# Substitutions in a minibinder against a histidine-containing phosphotransfer protein

The target was a histidine-containing phosphotransfer protein from lamiids, possibly a single domain of it.

Target sequence: MDIVTQLQKQFIDFSNSLYHEGFLDDQFVQLQKLQDEDNPNFVVEVISLFFEDSEKLVNNLGVALQQPVVDFKQVDAHVHQFKGSSSSIGAQRVKNTCVVFRNFCEEKSLDGCMRCLQQIKQEYFLVKSKLETLFRLERQILEAGGRVPTIA

Starting binder sequence: PKKYQKKLLRIGYKGLRDLFWWAAASDLPQEEFDKELDKRADEIYDELDEVLEEAIKDGDPELKEVEKLYDQVYDEIYDAVEDLKEIHRQ

This is the structural model for those sequences.
């Protein structure tokens, strides 16, 4: 069996699972459509900024919720940013958790916010792991001399 | 090629990112906050305008899609600016 064909099948199957399981939505497809031979790193570039910002936001949320008197306006601002960035790259589960999180900020529910922070950490690191696997498959295809398949 | 569409998305993503981080760190009174935020947004709009003008000048075969994405990114920044002003007001 040809290694390029095997890797391409793995990439397609894995990509489809990410969409089917709701880790990624159509916004991610829009990013993929913009990647071409002249800039093969476009998606990785955008996602790397998302990773950097998301981890800062997780840390900032943790610090903000640990204060003796919680500033829910500050918490809400961080969650709003997290919602925007996750929506921009199609990280659907992280975005949906942010929607719920903002409701608890509005209610000034510390317990609700703490639960949402835990959930957003889980969803973020899960989708991060999925995206790193996807990029590893892309690199393996390219290193084997193949072309990365287009997902319709 | 999707050259101009990629430029628009990069400008939009980095611009929104910069606006949110600046706003989260700012303690300015509301009037000064709004004015500075508008100034920062105007710089982003200028970058978007330059890309659109280049695409028109080059006669890009996907100009209709470039214009659609330009409008989308512009609206996202406009909406973010209004949201950030409201959050600061609270």
């Amino acid at each position: 069996m040809d290694i390029v064909t095997q890797l391409q099948k793995q990439f397609i199957d894995f990509s489809n699972s990410l969409y089917h399981e709701g880790f990624l939505d159509d916004q991610f497809v829009q990013l993929q459509k913009l990647q071409d031979e002249d800039n093969p790193n476009f998606v990785v570039e955008v996602i790397s900024l998302f990773f950097e910002d998301s981890e800062k936001l997780v840390n900032n949320l943790g610090v903000a919720l640990q204060q003796p008197v919680v500033d829910f306006k500050q918490v809400d601002a961080h969650v709003h940013q997290f919602k925007g960035s996750s929506s921009s790259i199609g990280a659907q589960r992280v975005k949906n958790t942010c929607v719920v999180f903002r409701n608890f900020c509005e209610e000034k529910s510390l317990d609700g916010c703490m639960r949402c922070l835990q959930q957003i950490k889980q969803e973020y690191f899960l989708v991060k792991s999925k995206l790193e696997t996807l990029f590893r498959l892309e690199r393996q295809i390219l290193e084997a001399g193949g072309r990365v398949p287009t997902i319709a | 090629p999707k050259k101009y569409q990629k430029k628009l998305l990069r400008i939009g993503y980095k611009g929104l990112r910069d606006l949110f981080w600046w706003a989260a760190a700012s303690d300015l009174p509301q009037e000064e906050f709004d004015k500075e935020l508008d100034k920062r947004a105007d710089e982003i709009y200028d970058e978007l305008d330059e890309v659109l003008e280049e695409a028109i000048k080059d006669g890009d075969p996907e100009l209709k899609e470039v214009e659609k994405l330009y409008d989308q990114v512009y609206d996202e920044i406009y909406d973010a600016v209004e949201d950030l002003k409201e959050i600061h007001r609270q």

All structures and binding outcomes here were predicted, with no experimental measurements behind them.

## Trial 1: I87H

The binder's Ile87, in helix 3, rested against the target's His80. Were the binder to take on I87H, the predicted result would be little change in binding, so the starting design remained the incumbent. Histidine hydrogen-bonded to the target's Asp76 and Lys73 backbone, apparently an even trade for the His80 contact.

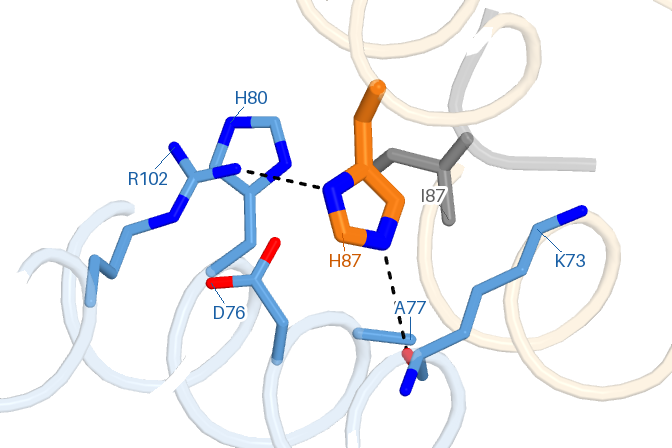
I87H near target Lys73, Asp76 and His80, with the old side chain gray, the new orange and target residues blue. Dashes in these pictures mark polar contacts in a single prediction; a bond that most other predictions lack is treated as absent in the text.

## Trial 2: Y13F

Tyr13, in binder helix 1, touched the target's Leu49 and Ser88 and hydrogen-bonded to its Phe50 backbone. Bearing Y13F, the binder was predicted to bind about as strongly, and the incumbent stayed. Phenylalanine lost that bond but added target Val46, suggesting that the hydroxyl was dispensable.

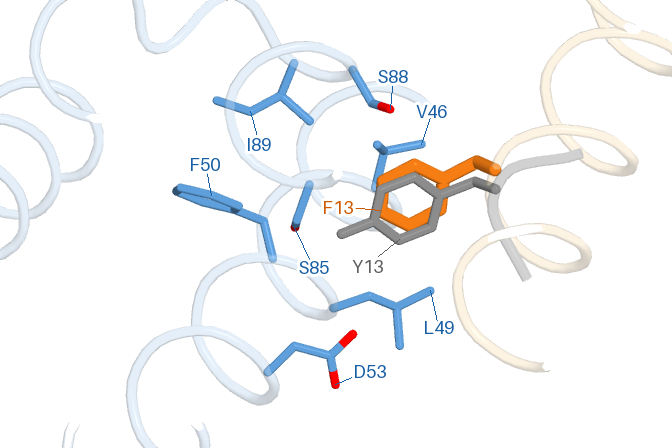
Y13F among target Val46, Leu49, Phe50 and Ser88.

## Trial 3: F20Y

Phe20, also in helix 1, lay against the target's His80 and Gln81. In silico, F20Y left affinity essentially unaltered and was not kept. Tyrosine only grazed both residues, a loosening that carried no evident cost.

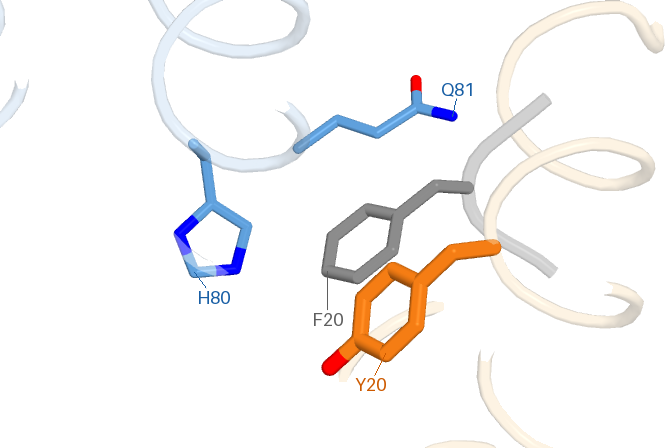
F20Y beside target His80 and Gln81.

## Trial 4: H88K

His88, in binder helix 3, only brushed the target's Lys73. Adopting H88K was expected to make little difference, and the incumbent stood. Lysine found no lasting partner, but there had probably been little contact to lose.

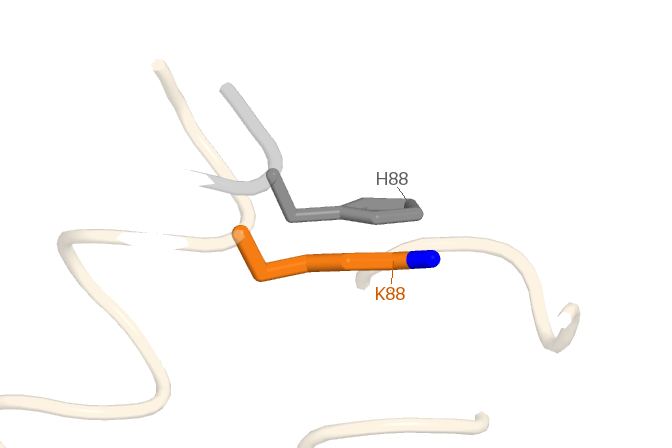
H88K, with no target residue near enough to draw.

## Trial 5: I87W

I87W put a large aromatic ring where isoleucine had met the target's His80. With this substitution, the binder was predicted to bind more strongly, and it became the incumbent. Tryptophan hydrogen-bonded to the target's Lys73 backbone and settled against Lys73 and Ala77. Histidine had made that bond without benefit, so the broader packing likely explained the gain.

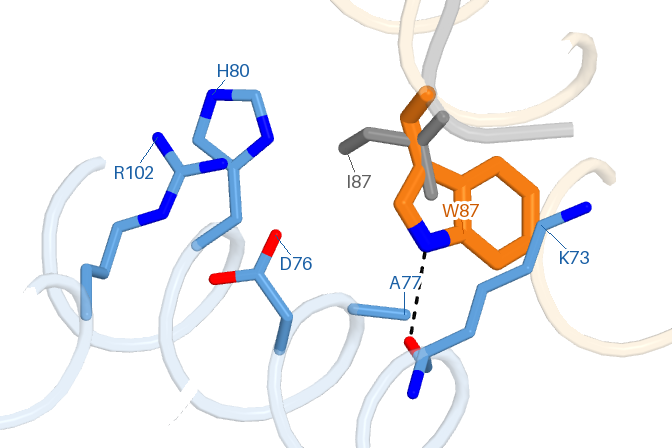
I87W near target Lys73, Ala77 and His80.

## Trial 6: Y13W and W21K

In binder helix 1, Tyr13 contacted the target's Leu49, Phe50, Ser85 and Ser88, while Trp21 covered its Lys56, Leu57 and Gln81. In silico, Y13W with W21K lowered affinity, and both were dropped.

Trp13 hydrogen-bonded to target Ser88 instead of the Phe50 backbone. Lys21 formed a salt bridge with target Asp53, but lost Leu57 and approached the positively charged Lys56. Crowding, lost packing or repulsion could each have contributed.

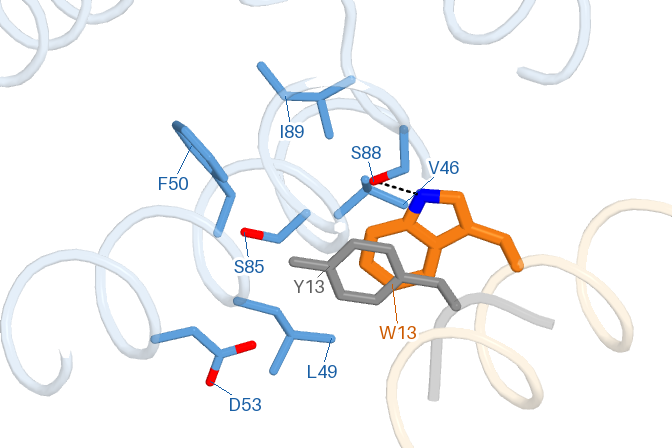
Y13W among target Val46, Leu49, Phe50, Ser88 and Ile89.

## Trial 7: K6Q

Lys6, early in helix 1, lay against the target's Leu34 and Phe42 and formed a salt bridge with its Asp36. Taking on K6Q brought a large predicted improvement and a new incumbent.

Glutamine preserved the packing and hydrogen-bonded to the target's Asp36, Asn39 and Leu34 backbone. The binder's Lys2 also engaged Asp36. An amide both donates and accepts hydrogen bonds, which probably suited this target loop better than a charge did.

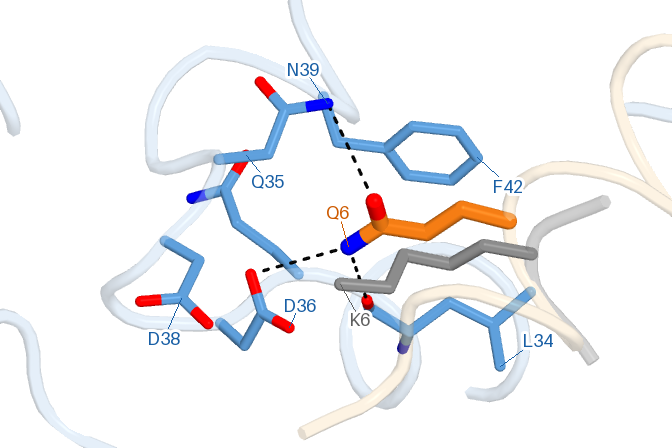
K6Q beside target Leu34, Asp36, Asn39 and Phe42.

## Trial 8: F20I and D83G

The binder's Phe20 touched target His80 and Gln81, and its Asp83, in helix 3, also met His80. Bearing F20I and D83G, the binder was predicted to bind less strongly, so neither was retained. Ile20 reached only Gln81, and Gly83 made no stable contact. Uncovering His80 was a plausible cause, although glycine might also have loosened the helix.

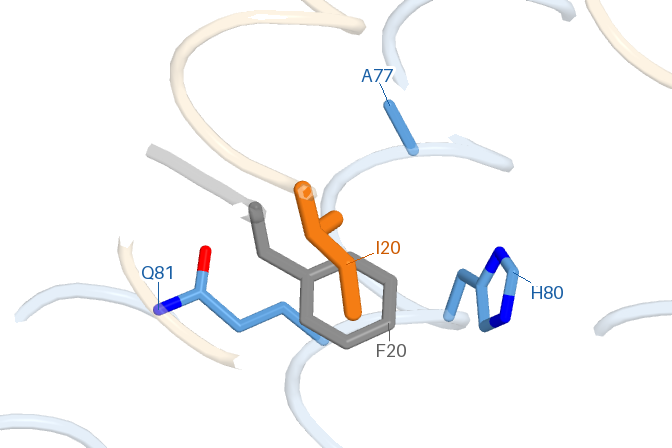
F20I near target Ala77, His80 and Gln81.

## Trial 9: K2N

Lys2, in the binder's opening loop, leaned on the target's Leu34 and Asp36, its backbone hydrogen-bonding to the latter. In silico, K2N sharply lowered affinity and was rejected. Asparagine held no persistent contact, and the binder's Gln5 and Leu9 lost packing too. The long lysine side chain may have seated this whole end of the binder.

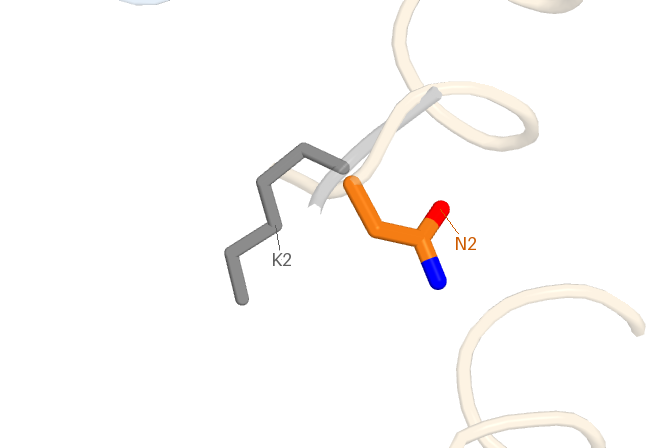
K2N, with the old binder overlaid on the new pose and no target residue near enough to draw.

## Trial 10: Q6I and L69M

Gln6 hydrogen-bonded to the target's Leu34, Asp36 and Asn39, while Leu69, in binder helix 3, scarcely reached Leu34. Introducing Q6I and L69M produced a predicted loss of binding, and the incumbent stayed. Both new residues packed against Leu34, but isoleucine could not replace the amide's hydrogen bonds, a likely cost that this pair did not isolate.

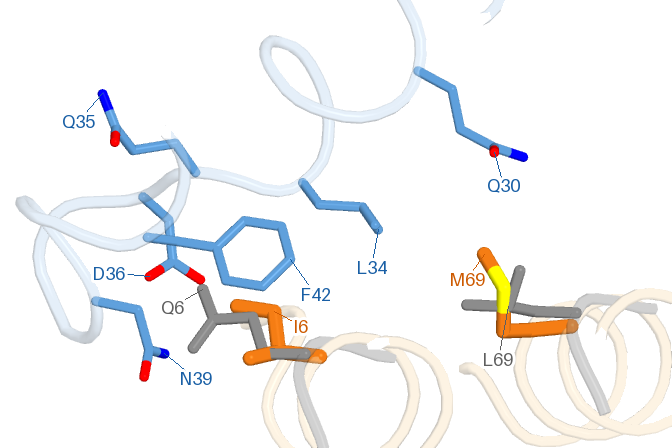
Q6I and L69M around target Leu34, Asp36, Asn39 and Phe42.

## Trial 11: F20L

F20L removed the ring lying against the target's His80 and Gln81. The resulting binder was predicted to bind less strongly and was set aside. Leucine still touched both residues, so the local contacts did not explain the loss. Given the tolerance of tyrosine, a flat aromatic face may have mattered.

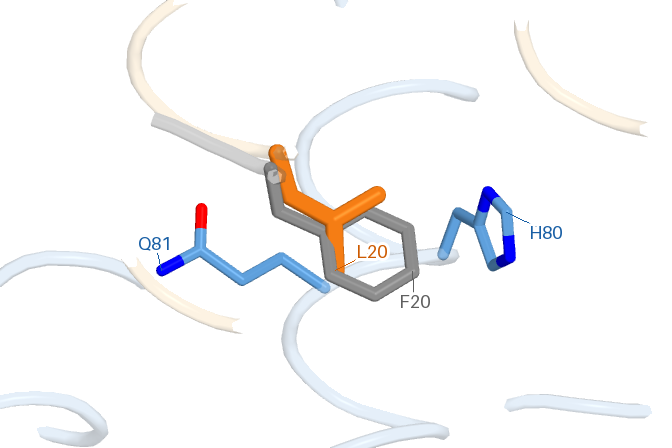
F20L beside target His80 and Gln81.

## Trial 12: Q6M

Q6M replaced the amide bonded to the target's Leu34, Asp36 and Asn39. Computed affinity fell steeply, and glutamine stayed. Methionine packed against target Leu34, Asn39 and Phe42 without those bonds, and the binder's Lys2 released Asp36. This single substitution strengthened the case that position 6 needed hydrogen bonding as well as packing.

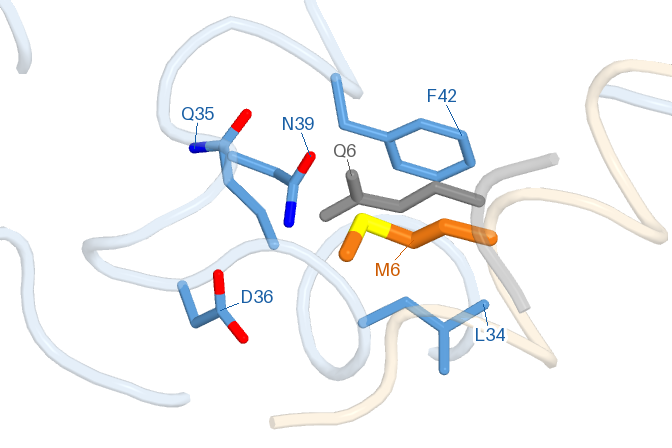
Q6M beside target Leu34, Asp36, Asn39 and Phe42.

## Trial 13: H88Y

In the incumbent, the backbone of His88 hydrogen-bonded to the target's Lys73. Were the binder to adopt H88Y, no appreciable change would be expected, so histidine remained. Tyrosine kept the same bond, which presumably depended little on the side chain.

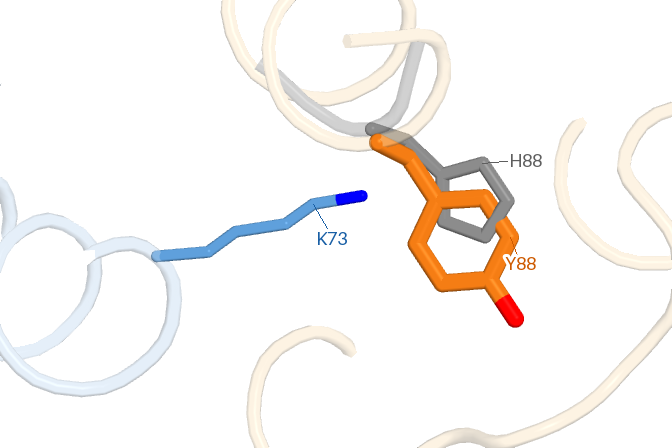
H88Y beside target Lys73.

## Trial 14: L9F and R10L

In binder helix 1, Leu9 contacted the target's Leu31, Leu34, Phe42 and Val46, while Arg10 touched its Phe42 and formed a salt bridge with its Glu45. Bearing L9F and R10L, the binder was predicted to bind more strongly and became the incumbent.

Phe9 met the same hydrophobic patch, and Leu10 kept the Phe42 contact without the salt bridge. Fuller nonpolar coverage probably helped, though neither substitution could be credited alone.

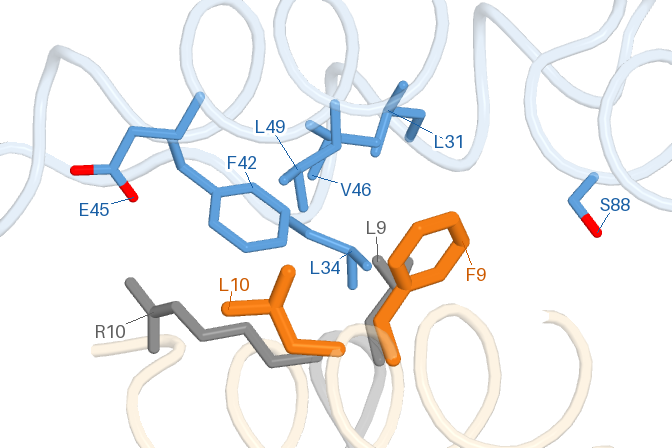
L9F and R10L near target Leu31, Leu34, Phe42, Glu45 and Val46.

## Trial 15: F9W and Q90W

Phe9 occupied that patch, while the backbone of the binder's terminal Gln90 hydrogen-bonded to target Lys73. In silico, F9W with Q90W hardly altered affinity, and neither was kept. Trp9 additionally reached target Ser88 and Ile89, and Trp90 spread over target Phe72, Lys73, Asp76, Cys105 and Glu106. The binder's Tyr13 lost packing, perhaps offsetting these additions.

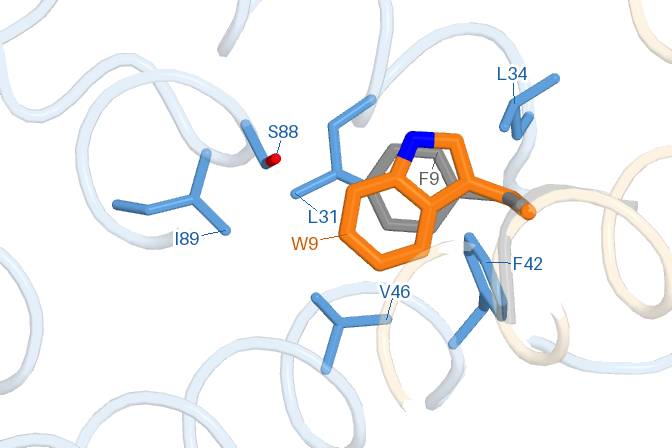
F9W among target Leu31, Leu34, Phe42, Val46, Ser88 and Ile89.

## Trial 16: Q5F

Gln5, in binder helix 1, rested on the target's Leu34. Taking on Q5F left predicted binding much the same, and the incumbent held. Phenylalanine likewise met only Leu34, suggesting that a ring had little more to cover there.

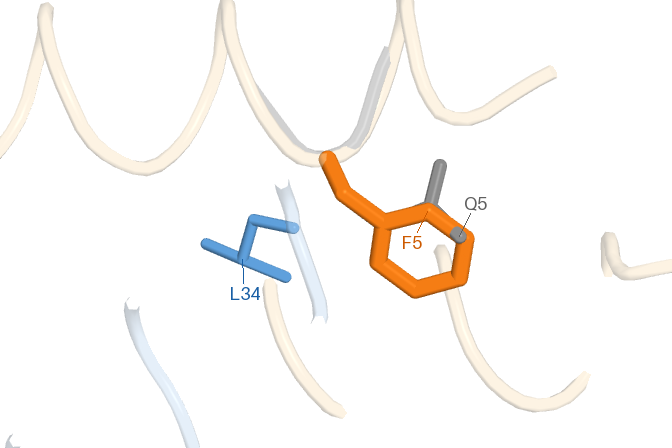
Q5F beside target Leu34.

## Trial 17: K2R and A24L

Lys2 engaged the target's Leu34 and Asp36, while Ala24, in binder helix 1, skimmed target Ala77. With K2R and A24L, the binder had similar modelled affinity and was not carried forward. Arg2 preserved the Leu34 packing and the backbone bond to Asp36, suggesting that another long, basic residue could serve. Leu24 contacted target Gln74, Ala77 and His78 without evident net benefit.

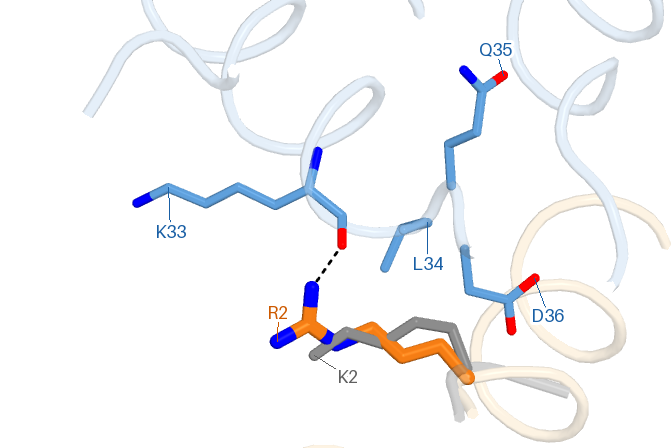
K2R near target Lys33, Leu34 and Asp36.

## Trial 18: P1Y and Q6H

The binder's Pro1 lightly touched target Asp36 and Asp38, beside the hydrogen bonds of Gln6. In silico, P1Y with Q6H lowered affinity, and the incumbent stayed. The Tyr1 backbone bonded to Asp38, while His6 kept the bonds to target Leu34 and Asn39 but not Asp36. That incomplete network may have been responsible, although P1Y could have contributed.

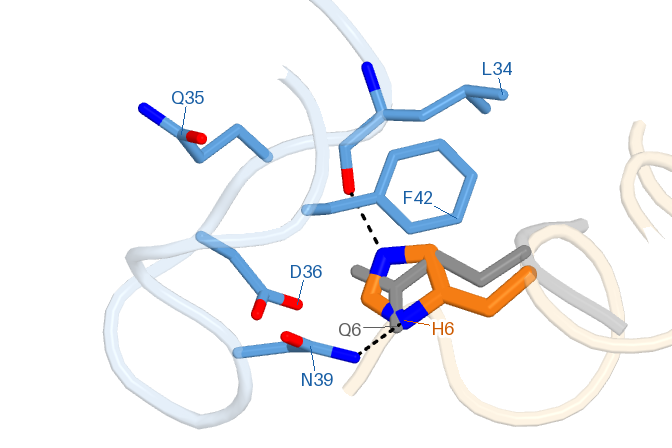
Q6H beside target Leu34, Asp36, Asn39 and Phe42.

## The design with K6Q, L9F, R10L and I87W

The best design carried these four substitutions and was predicted to bind far better than the start, with a confidently modelled interface.

Final sequence: PKKYQQKLFLIGYKGLRDLFWWAAASDLPQEEFDKELDKRADEIYDELDEVLEEAIKDGDPELKEVEKLYDQVYDEIYDAVEDLKEWHRQ

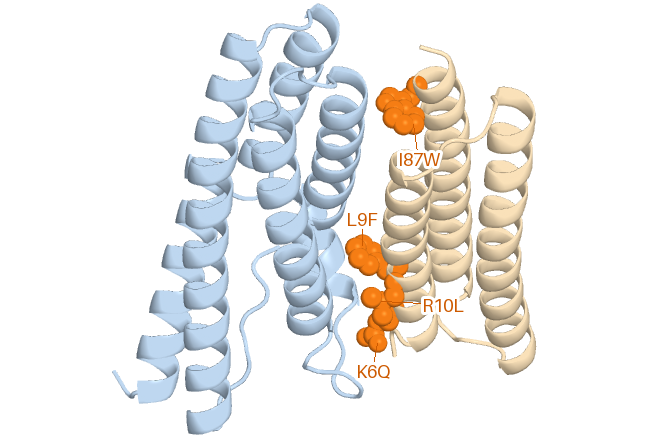
The final complex, with the target pale blue, the binder pale orange and the substituted side chains as orange spheres.

## What the predictions favored

Around the target's Leu34, Asp36 and Asn39, the predictions favored glutamine at binder position 6 and a long, basic residue at position 2. The neighboring hydrophobic patch favored the binder's Phe9 and Leu10 as a pair. Farther along helix 1, tyrosine or phenylalanine served at positions 13 and 20, with Trp21 covering target Lys56, Leu57 and Gln81. In helix 3, Asp83 met target His80, and tryptophan was preferred at position 87, against target Lys73 and Ala77.

The predictions argued most strongly against asparagine at position 2 and methionine at position 6, and also against leucine at position 20. Y13W with W21K, F20I with D83G, and both pairs that replaced Gln6 were disfavored as combinations. Extra bulk at positions 5, 24, 88 and 90 brought no evident predicted gain, even where it added contacts.